User: Let's begin with the surface this binder covers on its target, YqiA/YcfP family alpha/beta fold hydrolase from Bacteroidales. Here are the sequences, each numbered straight along the chain shown.
Target: MKKILFLHGFFATGSCPMARALKEAFEGTAVVQTPDLPLHPKEALKEIRSIIDREQPGLLLGNSCGSFLAQMLAPVVGIPALLGNPYFMMTEFLKERIG
Starting nanobody: QVQLQESGGGLVQAGGSLRLSCAASERTSSILAMGWFRQAPGREREFLAQIIWFLDLTYYAESVKDRTTISRDNAKNTVYLEMNNLNADDTGIYFCAAIVSFNPDSSKYYDYWGQGTQVTVSS

This is the structural model for those sequences.
Amino acid sequence: MKKILFLHGFFATGSCPMARALKEAFEGTAVVQTPDLPLHPKEALKEIRSIIDREQPGLLLGNSCGSFLAQMLAPVVGIPALLGNPYFMMTEFLKERIG
Amino acid sequence: QVQLQESGGGLVQAGGSLRLSCAASERTSSILAMGWFRQAPGREREFLAQIIWFLDLTYYAESVKDRTTISRDNAKNTVYLEMNNLNADDTGIYFCAAIVSFNPDSSKYYDYWGQGTQVTVSS
Repeated sequence: MKKILFLHGFFATGSCPMARALKEAFEGTAVVQTPDLPLHPKEALKEIRSIIDREQPGLLLGNSCGSFLAQMLAPVVGIPALLGNPYFMMTEFLKERIG
Repeated sequence: QVQLQESGGGLVQAGGSLRLSCAASERTSSILAMGWFRQAPGREREFLAQIIWFLDLTYYAESVKDRTTISRDNAKNTVYLEMNNLNADDTGIYFCAAIVSFNPDSSKYYDYWGQGTQVTVSS
């Protein structure tokens, strides 16, 4: 069964409504993993890389800030990514939060 | 629209080092990440290194991580690749690339690519 790694947004958790909806939508088709991610982007990227190495998902799905994380790691790990709700001010938002 | 210009390629001796530069055009206000790839004749393009611009966070391909450094100069919108202990397998065209926008299609990991610079390692 295919493995999908979902990366939630800044104000969400691995139990957010989108995470639950994805698990439901793919039930019987794919295993959707929805870990709780650290708030800081550097720590989140480190955690996600560790999960990818261990679980070897075939697809990354990102939402909002999670889309940034997916896009940054996809070329490094060679895994396709789908990006939901990205916005052009994401870089500036993250800079202000981690500054 | 971003234009990328690589420089610093050429002929190097085995065991030596290279330092490549990639300058981004003045229209670069939204760079998210920059990376380096290479392509040897008859082979597929190979990922080498990436730097996430505003985090100053780096990633390396496992095969080269112990002898490779990616770095940046914010003032010049320039990224660098240093690689030590070169051997014949390092011969190829080295490409700089940038991510400046979100891309929903995985086939477009990087938005912009340079034309490449040739590095040839002689024994």
What does that surface look like?

Reply: It is mostly greasy, with polar edges. One helix offers Phe68, Gln71, Met72, Leu73, Ala74, Pro75 and Val76; another offers Thr91, Leu94 and Lys95. Pro41, Lys42, Leu45 and Arg49 lie on one side, and the Pro80 to Leu83 stretch and Pro86 on another. The nanobody covers it with all three CDRs. Structures and outcomes here are all computed; nobody has measured binding.

User: Step 1 changes phenylalanine 54 to isoleucine in CDR2, and serine 101 to glycine and asparagine 103 to glutamine in CDR3. What happens?

Reply: With these three mutations the nanobody is less likely to bind, by the model, so the starting design remains the working design. Phe54 lies against the target's Phe68, Thr91, Leu94, Lys95 and Ile98, while Ser101 makes a backbone hydrogen bond to Gln71 and Asn103 has only light contact. The variant has no reliable modelled placement, so its new contacts are unknown. Isoleucine's smaller, non-aromatic side chain may fill the Phe54 site less well, but the mutations aren't separated.

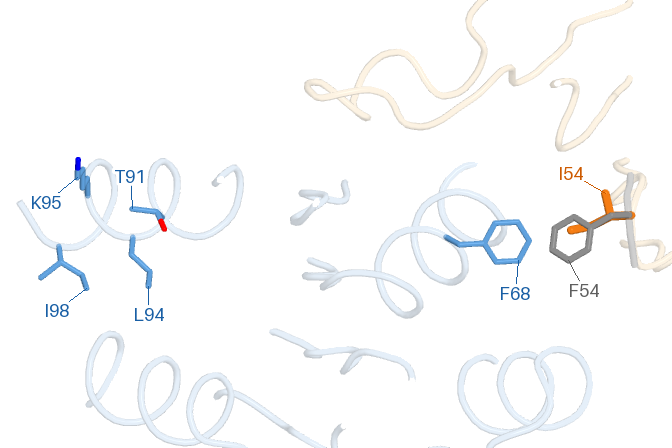
Phenylalanine 54 to isoleucine, with the old side chain gray, the new one orange and target residues Phe68, Thr91, Leu94, Lys95 and Ile98 blue. Dashes in these pictures mark polar contacts in a single prediction; some don't hold up in repeat predictions, and the text doesn't count them.

User: Step 2 tries isoleucine 52 to tryptophan in CDR2 and tyrosine 109 to tryptophan in CDR3. Does the extra aromatic bulk matter?

Reply: The pair is much less likely to bind, by the model, and is dropped. In the working design, Ile52 rests on the target's Met72, and Tyr109 on Ala74 and Pro75. Both tryptophans are larger, so crowding is a plausible cause, though the model gives no trustworthy pose to confirm it.

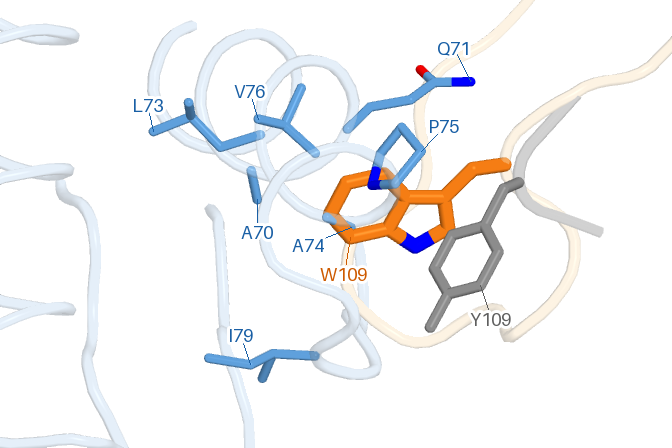
Tyrosine 109 to tryptophan, laid onto the earlier design's pose, near target residues Ala74, Pro75 and Val76.

User: Step 3 pairs tyrosine 59 to glutamate in CDR2 with isoleucine 99 to leucine in CDR3. How does that fare?

Reply: It is much less likely to bind, by the model, and the working design stands. Tyr59 sits against the target's Leu73 and Val76, and Ile99 against Gln71 and Met72. Glutamate would bring charge to a greasy spot, a likely penalty. Leucine is a much milder swap, but its share can't be isolated, and the variant's contacts are not dependably modelled.

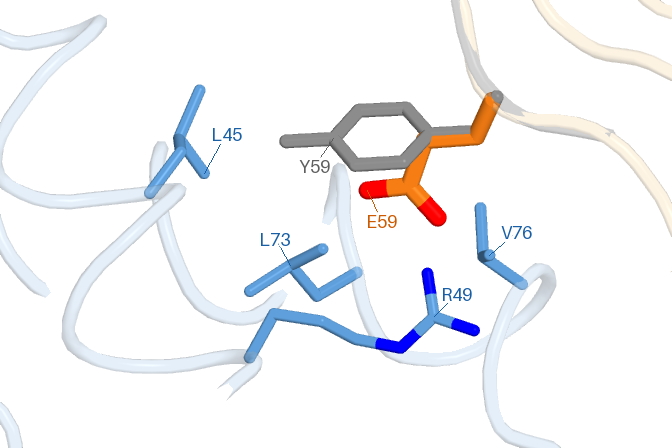
Tyrosine 59 to glutamate, laid onto the earlier design's pose, beside target residues Leu45, Arg49, Leu73 and Val76.

User: In step 4, leucine 55 in CDR2 becomes alanine, while in CDR3 asparagine 103 becomes tyrosine and tyrosine 110 becomes phenylalanine. What is the result?

Reply: By the model, this trio is much less likely to bind, and it is not kept. Leu55 covers the target's Lys42 and Ile98 and makes a backbone hydrogen bond to Lys42; Tyr110 lies on Pro75, and Asn103 has slight contact with Gln71 and Leu83. Alanine offers less greasy surface, which may contribute, but the new arrangement can't be read with confidence.

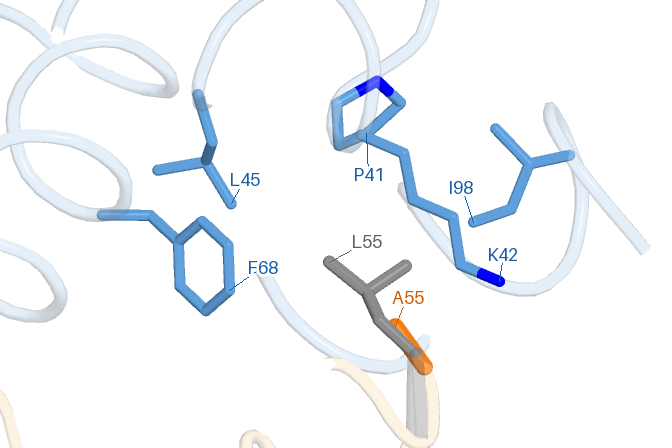
Leucine 55 to alanine, laid onto the earlier design's pose, near target residues Pro41, Lys42 and Ile98.

User: Step 5 puts charge in two places: leucine 32 to lysine in CDR1 and leucine 57 to glutamate in CDR2. What does the model say?

Reply: The double mutant is more likely to bind, by the model, and becomes the working design. Residue 32 trades contact with the target's Met72 and Thr91 for contact with Phe68 and Met72. Residue 57 gives up Leu45 and now has a light touch on Lys42, whose positive charge may suit glutamate. Which mutation helps more is unresolved.

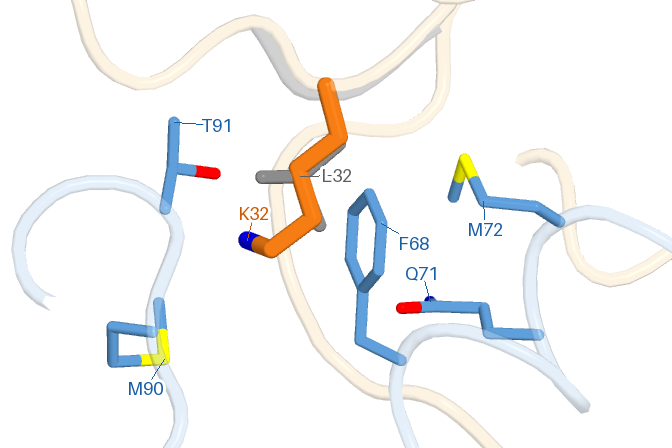
Leucine 32 to lysine, near target residues Phe68, Gln71, Met72 and Thr91.

User: Step 6 takes serine 29 in CDR1 to asparagine and tyrosine 59 to tryptophan. Is an aromatic replacement tolerated at 59?

Reply: Not in this pairing, which is much less likely to bind, by the model; the working design is unchanged. Tyr59 now touches the target's Arg49 as well as Leu73 and Val76, whereas Ser29 only grazes Glu92. Tryptophan's size may be a poor fit at 59, but the variant's own contacts remain uncertain.

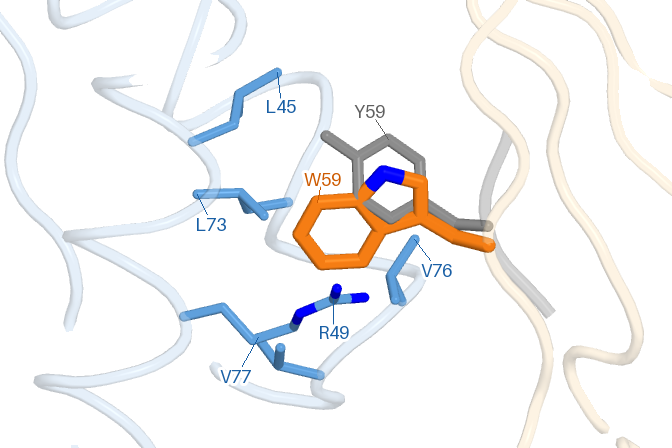
Tyrosine 59 to tryptophan, near target residues Arg49, Leu73 and Val76.

User: Step 7 introduces three tyrosines: lysine 32, isoleucine 52 and leucine 55 all change to tyrosine. What follows?

Reply: The triple mutant is much less likely to bind, by the model, and is set aside. It replaces Lys32 on the target's Phe68 and Met72, Ile52 on Met72, and Leu55 on Pro41 and Lys42. Three bulky rings may not fit where slimmer side chains sat, but no firm pose shows which one matters.

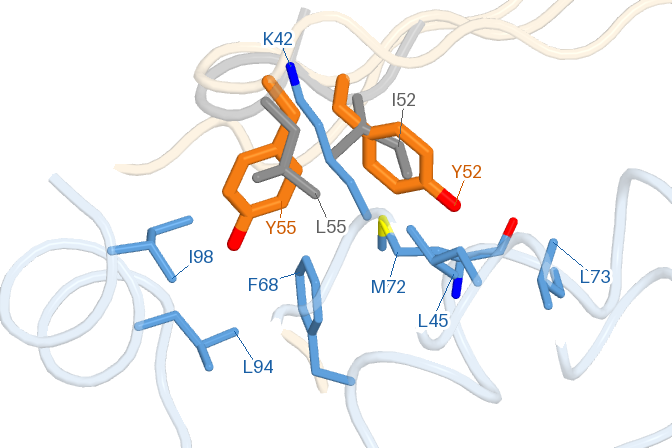
Leucine 55 and isoleucine 52 to tyrosine, laid onto the earlier design's pose, near target residues Lys42, Met72 and Ile98.

User: Step 8 changes tryptophan 53 to leucine in CDR2, and phenylalanine 102 to asparagine and aspartate 105 to serine in CDR3. Where does that leave us?

Reply: With a new working design: the set is more likely to bind, by the model. Phe102 touches the target's Ser67, Gln71, Leu83 and Pro86; Asn102 keeps Pro86 and adds Phe88. Residues 53 and 105 have no steady target contact before or after. The contacts alone don't explain the gain, since residue 102 touches less of the target than before.

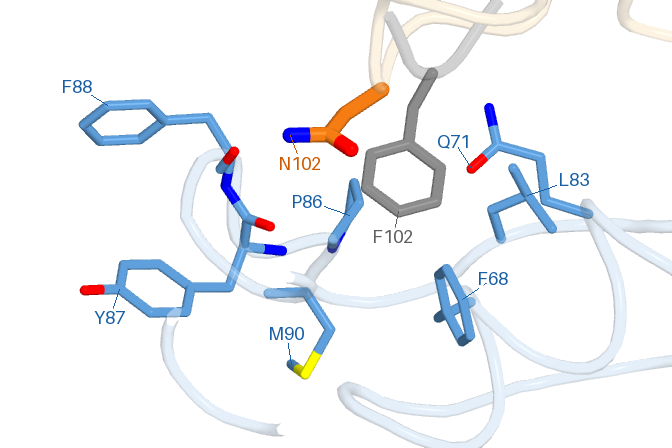
Phenylalanine 102 to asparagine, near target residues Gln71, Leu83, Pro86 and Phe88.

User: Step 9 alters two CDR3 residues, isoleucine 99 to tyrosine and tyrosine 110 to glutamine. How does the model rank them?

Reply: As much less likely to bind, so neither is carried forward. Ile99 lies on the target's Gln71 and Met72, and Tyr110 on Pro75. Glutamine gives up an aromatic ring that can lie against proline, a possible loss; tyrosine 99 is bulkier than isoleucine. Their effects can't be separated, nor their new contacts trusted.

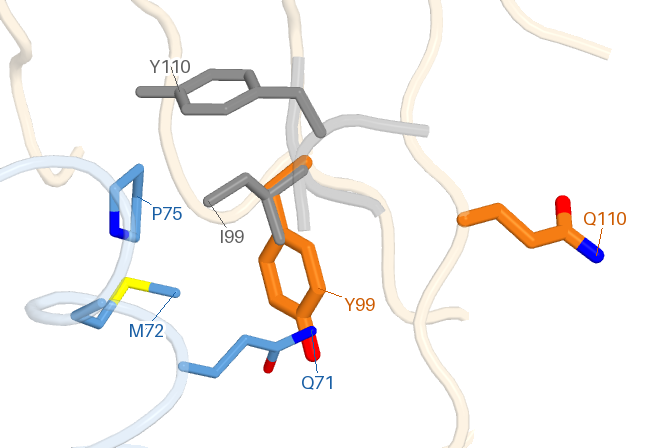
Isoleucine 99 to tyrosine and tyrosine 110 to glutamine, laid onto the earlier design's pose, near target residues Gln71, Met72 and Pro75.

User: Step 10 stays in CDR2: phenylalanine 54 to arginine, leucine 55 to valine and tyrosine 59 to phenylalanine. What is the effect?

Reply: Together they make the design much less likely to bind, by the model, and the working design holds. Phe54 contacts the target's Phe68, Thr91, Leu94 and Lys95; Leu55 covers Pro41 and Lys42; Tyr59 covers Leu73 and Val76. Arginine would place positive charge near Lys95, a probable repulsion. The other two changes are subtler, and the model leaves their roles open.

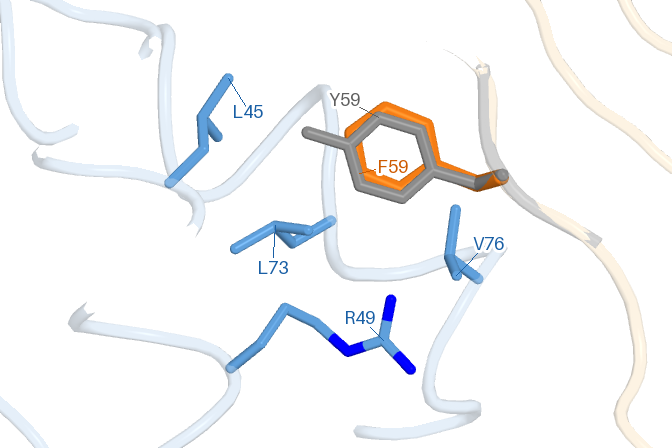
Tyrosine 59 to phenylalanine, laid onto the earlier design's pose, near target residues Arg49, Leu73 and Val76.

User: Step 11 returns to CDR3 with serine 101 to lysine, asparagine 103 to arginine and lysine 108 to proline. What changes?

Reply: The triple mutant is more likely to bind, by the model, and becomes the working design. Residue 101 keeps its backbone hydrogen bond to the target's Gln71, Arg103 gains faint contact with Gln71, Leu83 and Pro86, and residue 108 loses a light touch on Pro75. Nearby, Pro104 now forms a backbone hydrogen bond with Leu83, and Ser106 bonds to Ala81's backbone through both its backbone and its side chain. Glu57's contact with Lys42 and Asn102's with Phe88 disappear. The new hydrogen bonds may outweigh those losses, but no single mutation earns the credit.

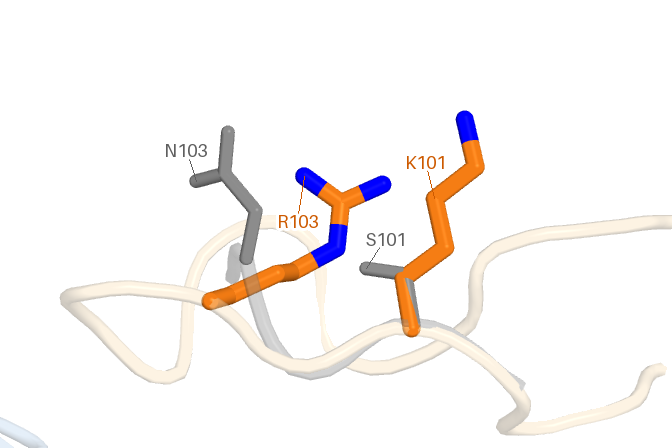
Serine 101 to lysine and asparagine 103 to arginine, with no target residue close enough to be drawn.

User: Step 12 combines isoleucine 52 to leucine, proline 104 to glutamine and tyrosine 109 to aspartate. Does it hold up?

Reply: No, it is much less likely to bind, by the model, and is rejected. Ile52 rests on the target's Met72, Pro104 bonds through its backbone to Leu83, and Tyr109 covers Ala74 and Pro75. Aspartate would swap a ring for a charge beside those greasy residues, a likely cost. The variant's contacts are too uncertain to apportion blame.

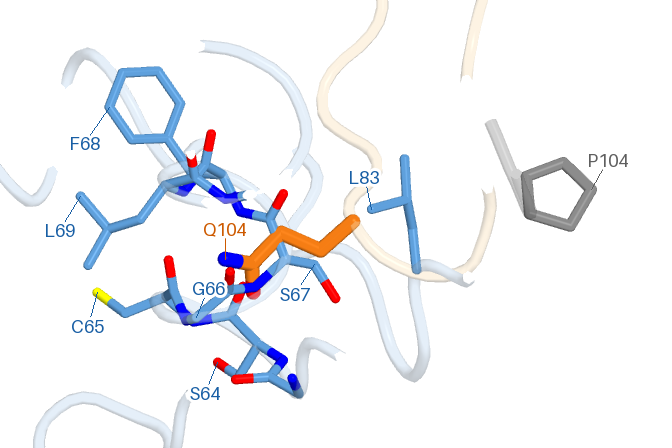
Proline 104 to glutamine, laid onto the earlier design's pose, near target residues Ser67, Phe68 and Leu83.

User: Step 13 tests phenylalanine 54 to tryptophan, proline 104 to threonine and tyrosine 110 to phenylalanine. What does the larger ring at 54 do?

Reply: Its own effect is hidden, but the trio is much less likely to bind, by the model, and the working design stays. Phe54 touches the target's Phe68, Thr91, Leu94 and Lys95; Pro104 has its backbone bond with Leu83, and Tyr110 lies on Pro75. Tryptophan may be too large for the Phe54 site, though without a dependable pose that stays a guess.

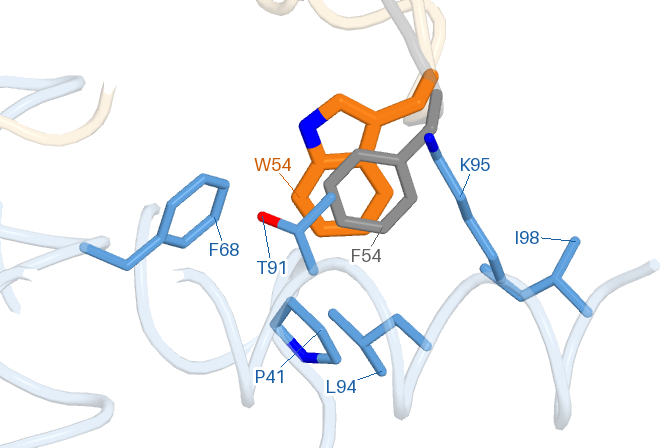
Phenylalanine 54 to tryptophan, near target residues Phe68, Thr91, Leu94 and Lys95.

User: Step 14 makes three aromatic swaps: leucine 55 to phenylalanine, isoleucine 99 to tyrosine and tyrosine 109 to tryptophan. What is the verdict?

Reply: The combination is much less likely to bind, by the model, and is not adopted. Leu55 sits on the target's Pro41 and Lys42, Ile99 on Gln71 and Met72, and Tyr109 on Ala74 and Pro75. Every replacement is bulkier, so crowding is again plausible, but the model can't show where.

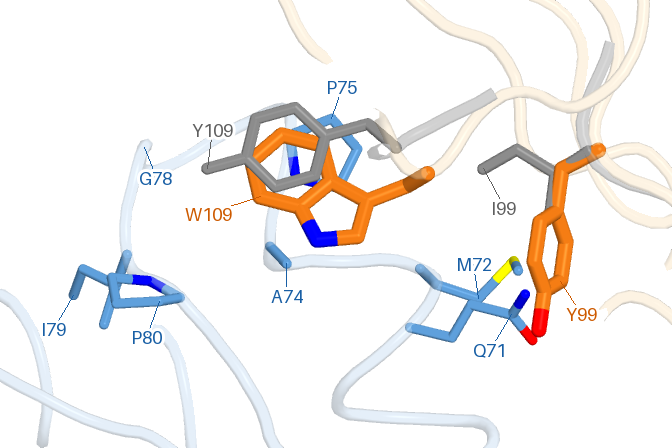
Tyrosine 109 to tryptophan and isoleucine 99 to tyrosine, laid onto the earlier design's pose, near target residues Gln71, Met72, Ala74 and Pro75.

User: Step 15 changes phenylalanine 54 to valine and serine 106 to methionine. What do the contacts show?

Reply: The pair is less likely to bind, by the model, so the working design continues. Here the contacts are readable. Val54 keeps the target's Phe68 but loses Thr91, Leu94 and Lys95, as might be expected of a smaller side chain. Met106 touches Pro80 and Leu82 but loses both of Ser106's hydrogen bonds to Ala81. Asn102 also loses Pro86. Either mutation could be responsible.

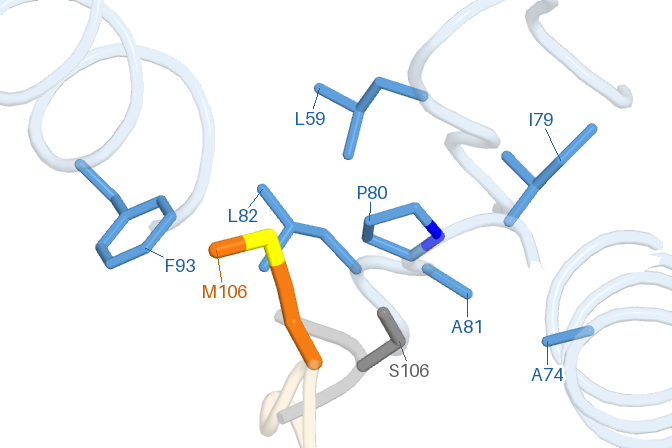
Serine 106 to methionine, near target residues Pro80, Ala81 and Leu82.

User: Step 16 brings leucine 55 to tyrosine, isoleucine 99 to threonine and asparagine 102 to lysine. How does this set do?

Reply: It is much less likely to bind, by the model, and is discarded. Leu55 covers the target's Pro41 and Lys42, Ile99 covers Gln71 and Met72, and Asn102 touches Pro86. Threonine is more polar than isoleucine and may suit Met72 less well. The set isn't pulled apart, and its pose is unreliable.

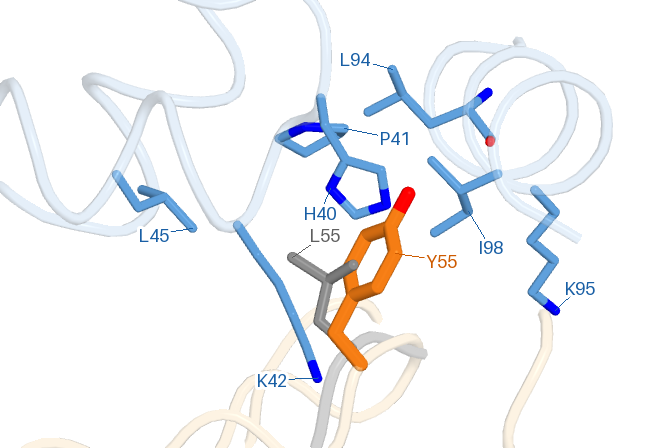
Leucine 55 to tyrosine, laid onto the earlier design's pose, near target residues Pro41, Lys42 and Ile98.

User: Step 17 pairs serine 105 to glycine with tyrosine 109 to aspartate. What happens to CDR3?

Reply: The design becomes less likely to bind, by the model, and the mutations are dropped. Asp109 has no steady contact, losing the target's Ala74 and Pro75, as a small charged side chain plausibly would. The backbone bonds also move: Gly105 replaces Pro104 as Leu83's partner, and Ser107 replaces Ser106 at Ala81. Pro108 gains contact with Gln71 and Ala81, evidently not enough to compensate.

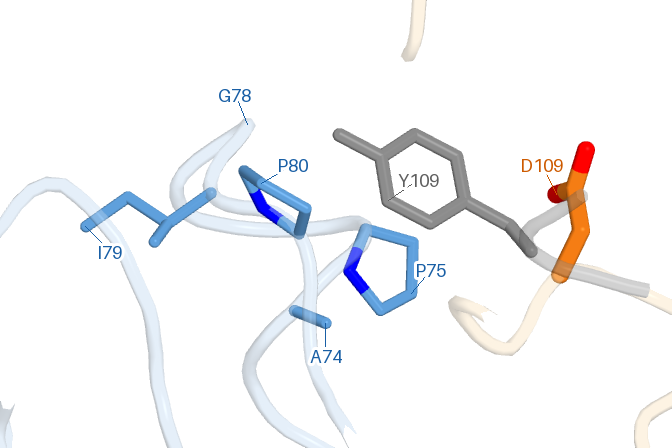
Tyrosine 109 to aspartate, near target residues Ala74, Pro75 and Pro80.

User: Step 18 combines tyrosine 59 to phenylalanine, lysine 101 to tyrosine and tyrosine 110 to leucine. Where does it land?

Reply: Much less likely to bind, by the model, so the working design is kept. Tyr59 touches the target's Arg49, Leu73 and Val76, Lys101 makes its backbone bond to Gln71, and Tyr110 lies on Pro75. Leucine removes the ring beside Pro75, which may hurt, but the new contacts aren't resolved well enough to tell.

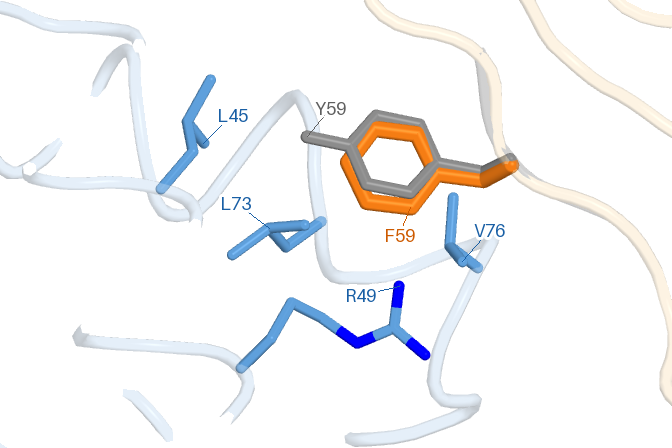
Tyrosine 59 to phenylalanine, laid onto the earlier design's pose, near target residues Arg49, Leu73 and Val76.

User: So which design comes out on top?

Reply: The one from step 11, carrying the mutations of steps 5, 8 and 11. It is much more likely to bind than the start, by the model, with moderate confidence in its predicted interface.
Final design: QVQLQESGGGLVQAGGSLRLSCAASERTSSIKAMGWFRQAPGREREFLAQIILFLDETYYAESVKDRTTISRDNAKNTVYLEMNNLNADDTGIYFCAAIVKNRPSSSPYYDYWGQGTQVTVSS

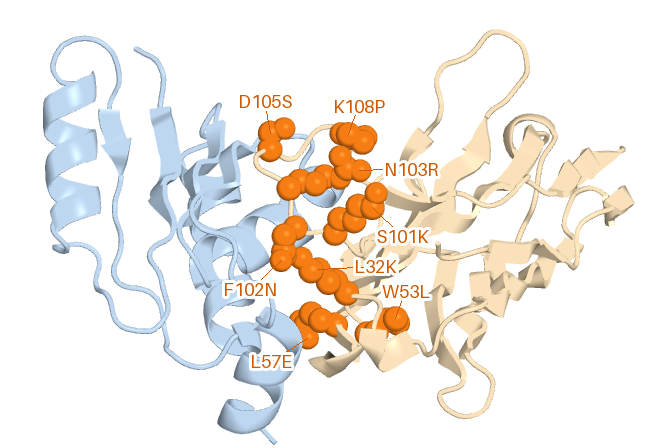
The whole final complex, with the target pale blue, the nanobody pale orange and the side chains that differ from the start as orange spheres.

User: What, then, does this target want from a binder?

Reply: The predictions favor a greasy, well-fitted core. Phe54 is best kept: isoleucine, valine, tryptophan and arginine all rank lower there, though always alongside other mutations. The same caution applies to Leu55 over Pro41 and Lys42, Ile52 and Ile99 around Met72, and Tyr59, Tyr109 and Tyr110 along Leu73 to Val76. Every replacement tried at these positions ranks lower, including close relatives such as leucine for isoleucine or phenylalanine for tyrosine.

Polar and charged residues seem better placed around that core. Lysine 32 and glutamate 57 arrive together in a favored step, as do asparagine 102 and serine 105, then lysine 101, arginine 103 and proline 108. In CDR3, the predictions also favor keeping Pro104 and Ser106, which hydrogen bond to Leu83 and Ala81.

What to avoid, then, is charge within the greasy core, extra bulk where a side chain already fits, and changes that disturb the CDR3 hydrogen bonds. Since every step combines mutations, these are leanings for each position, not proven rules.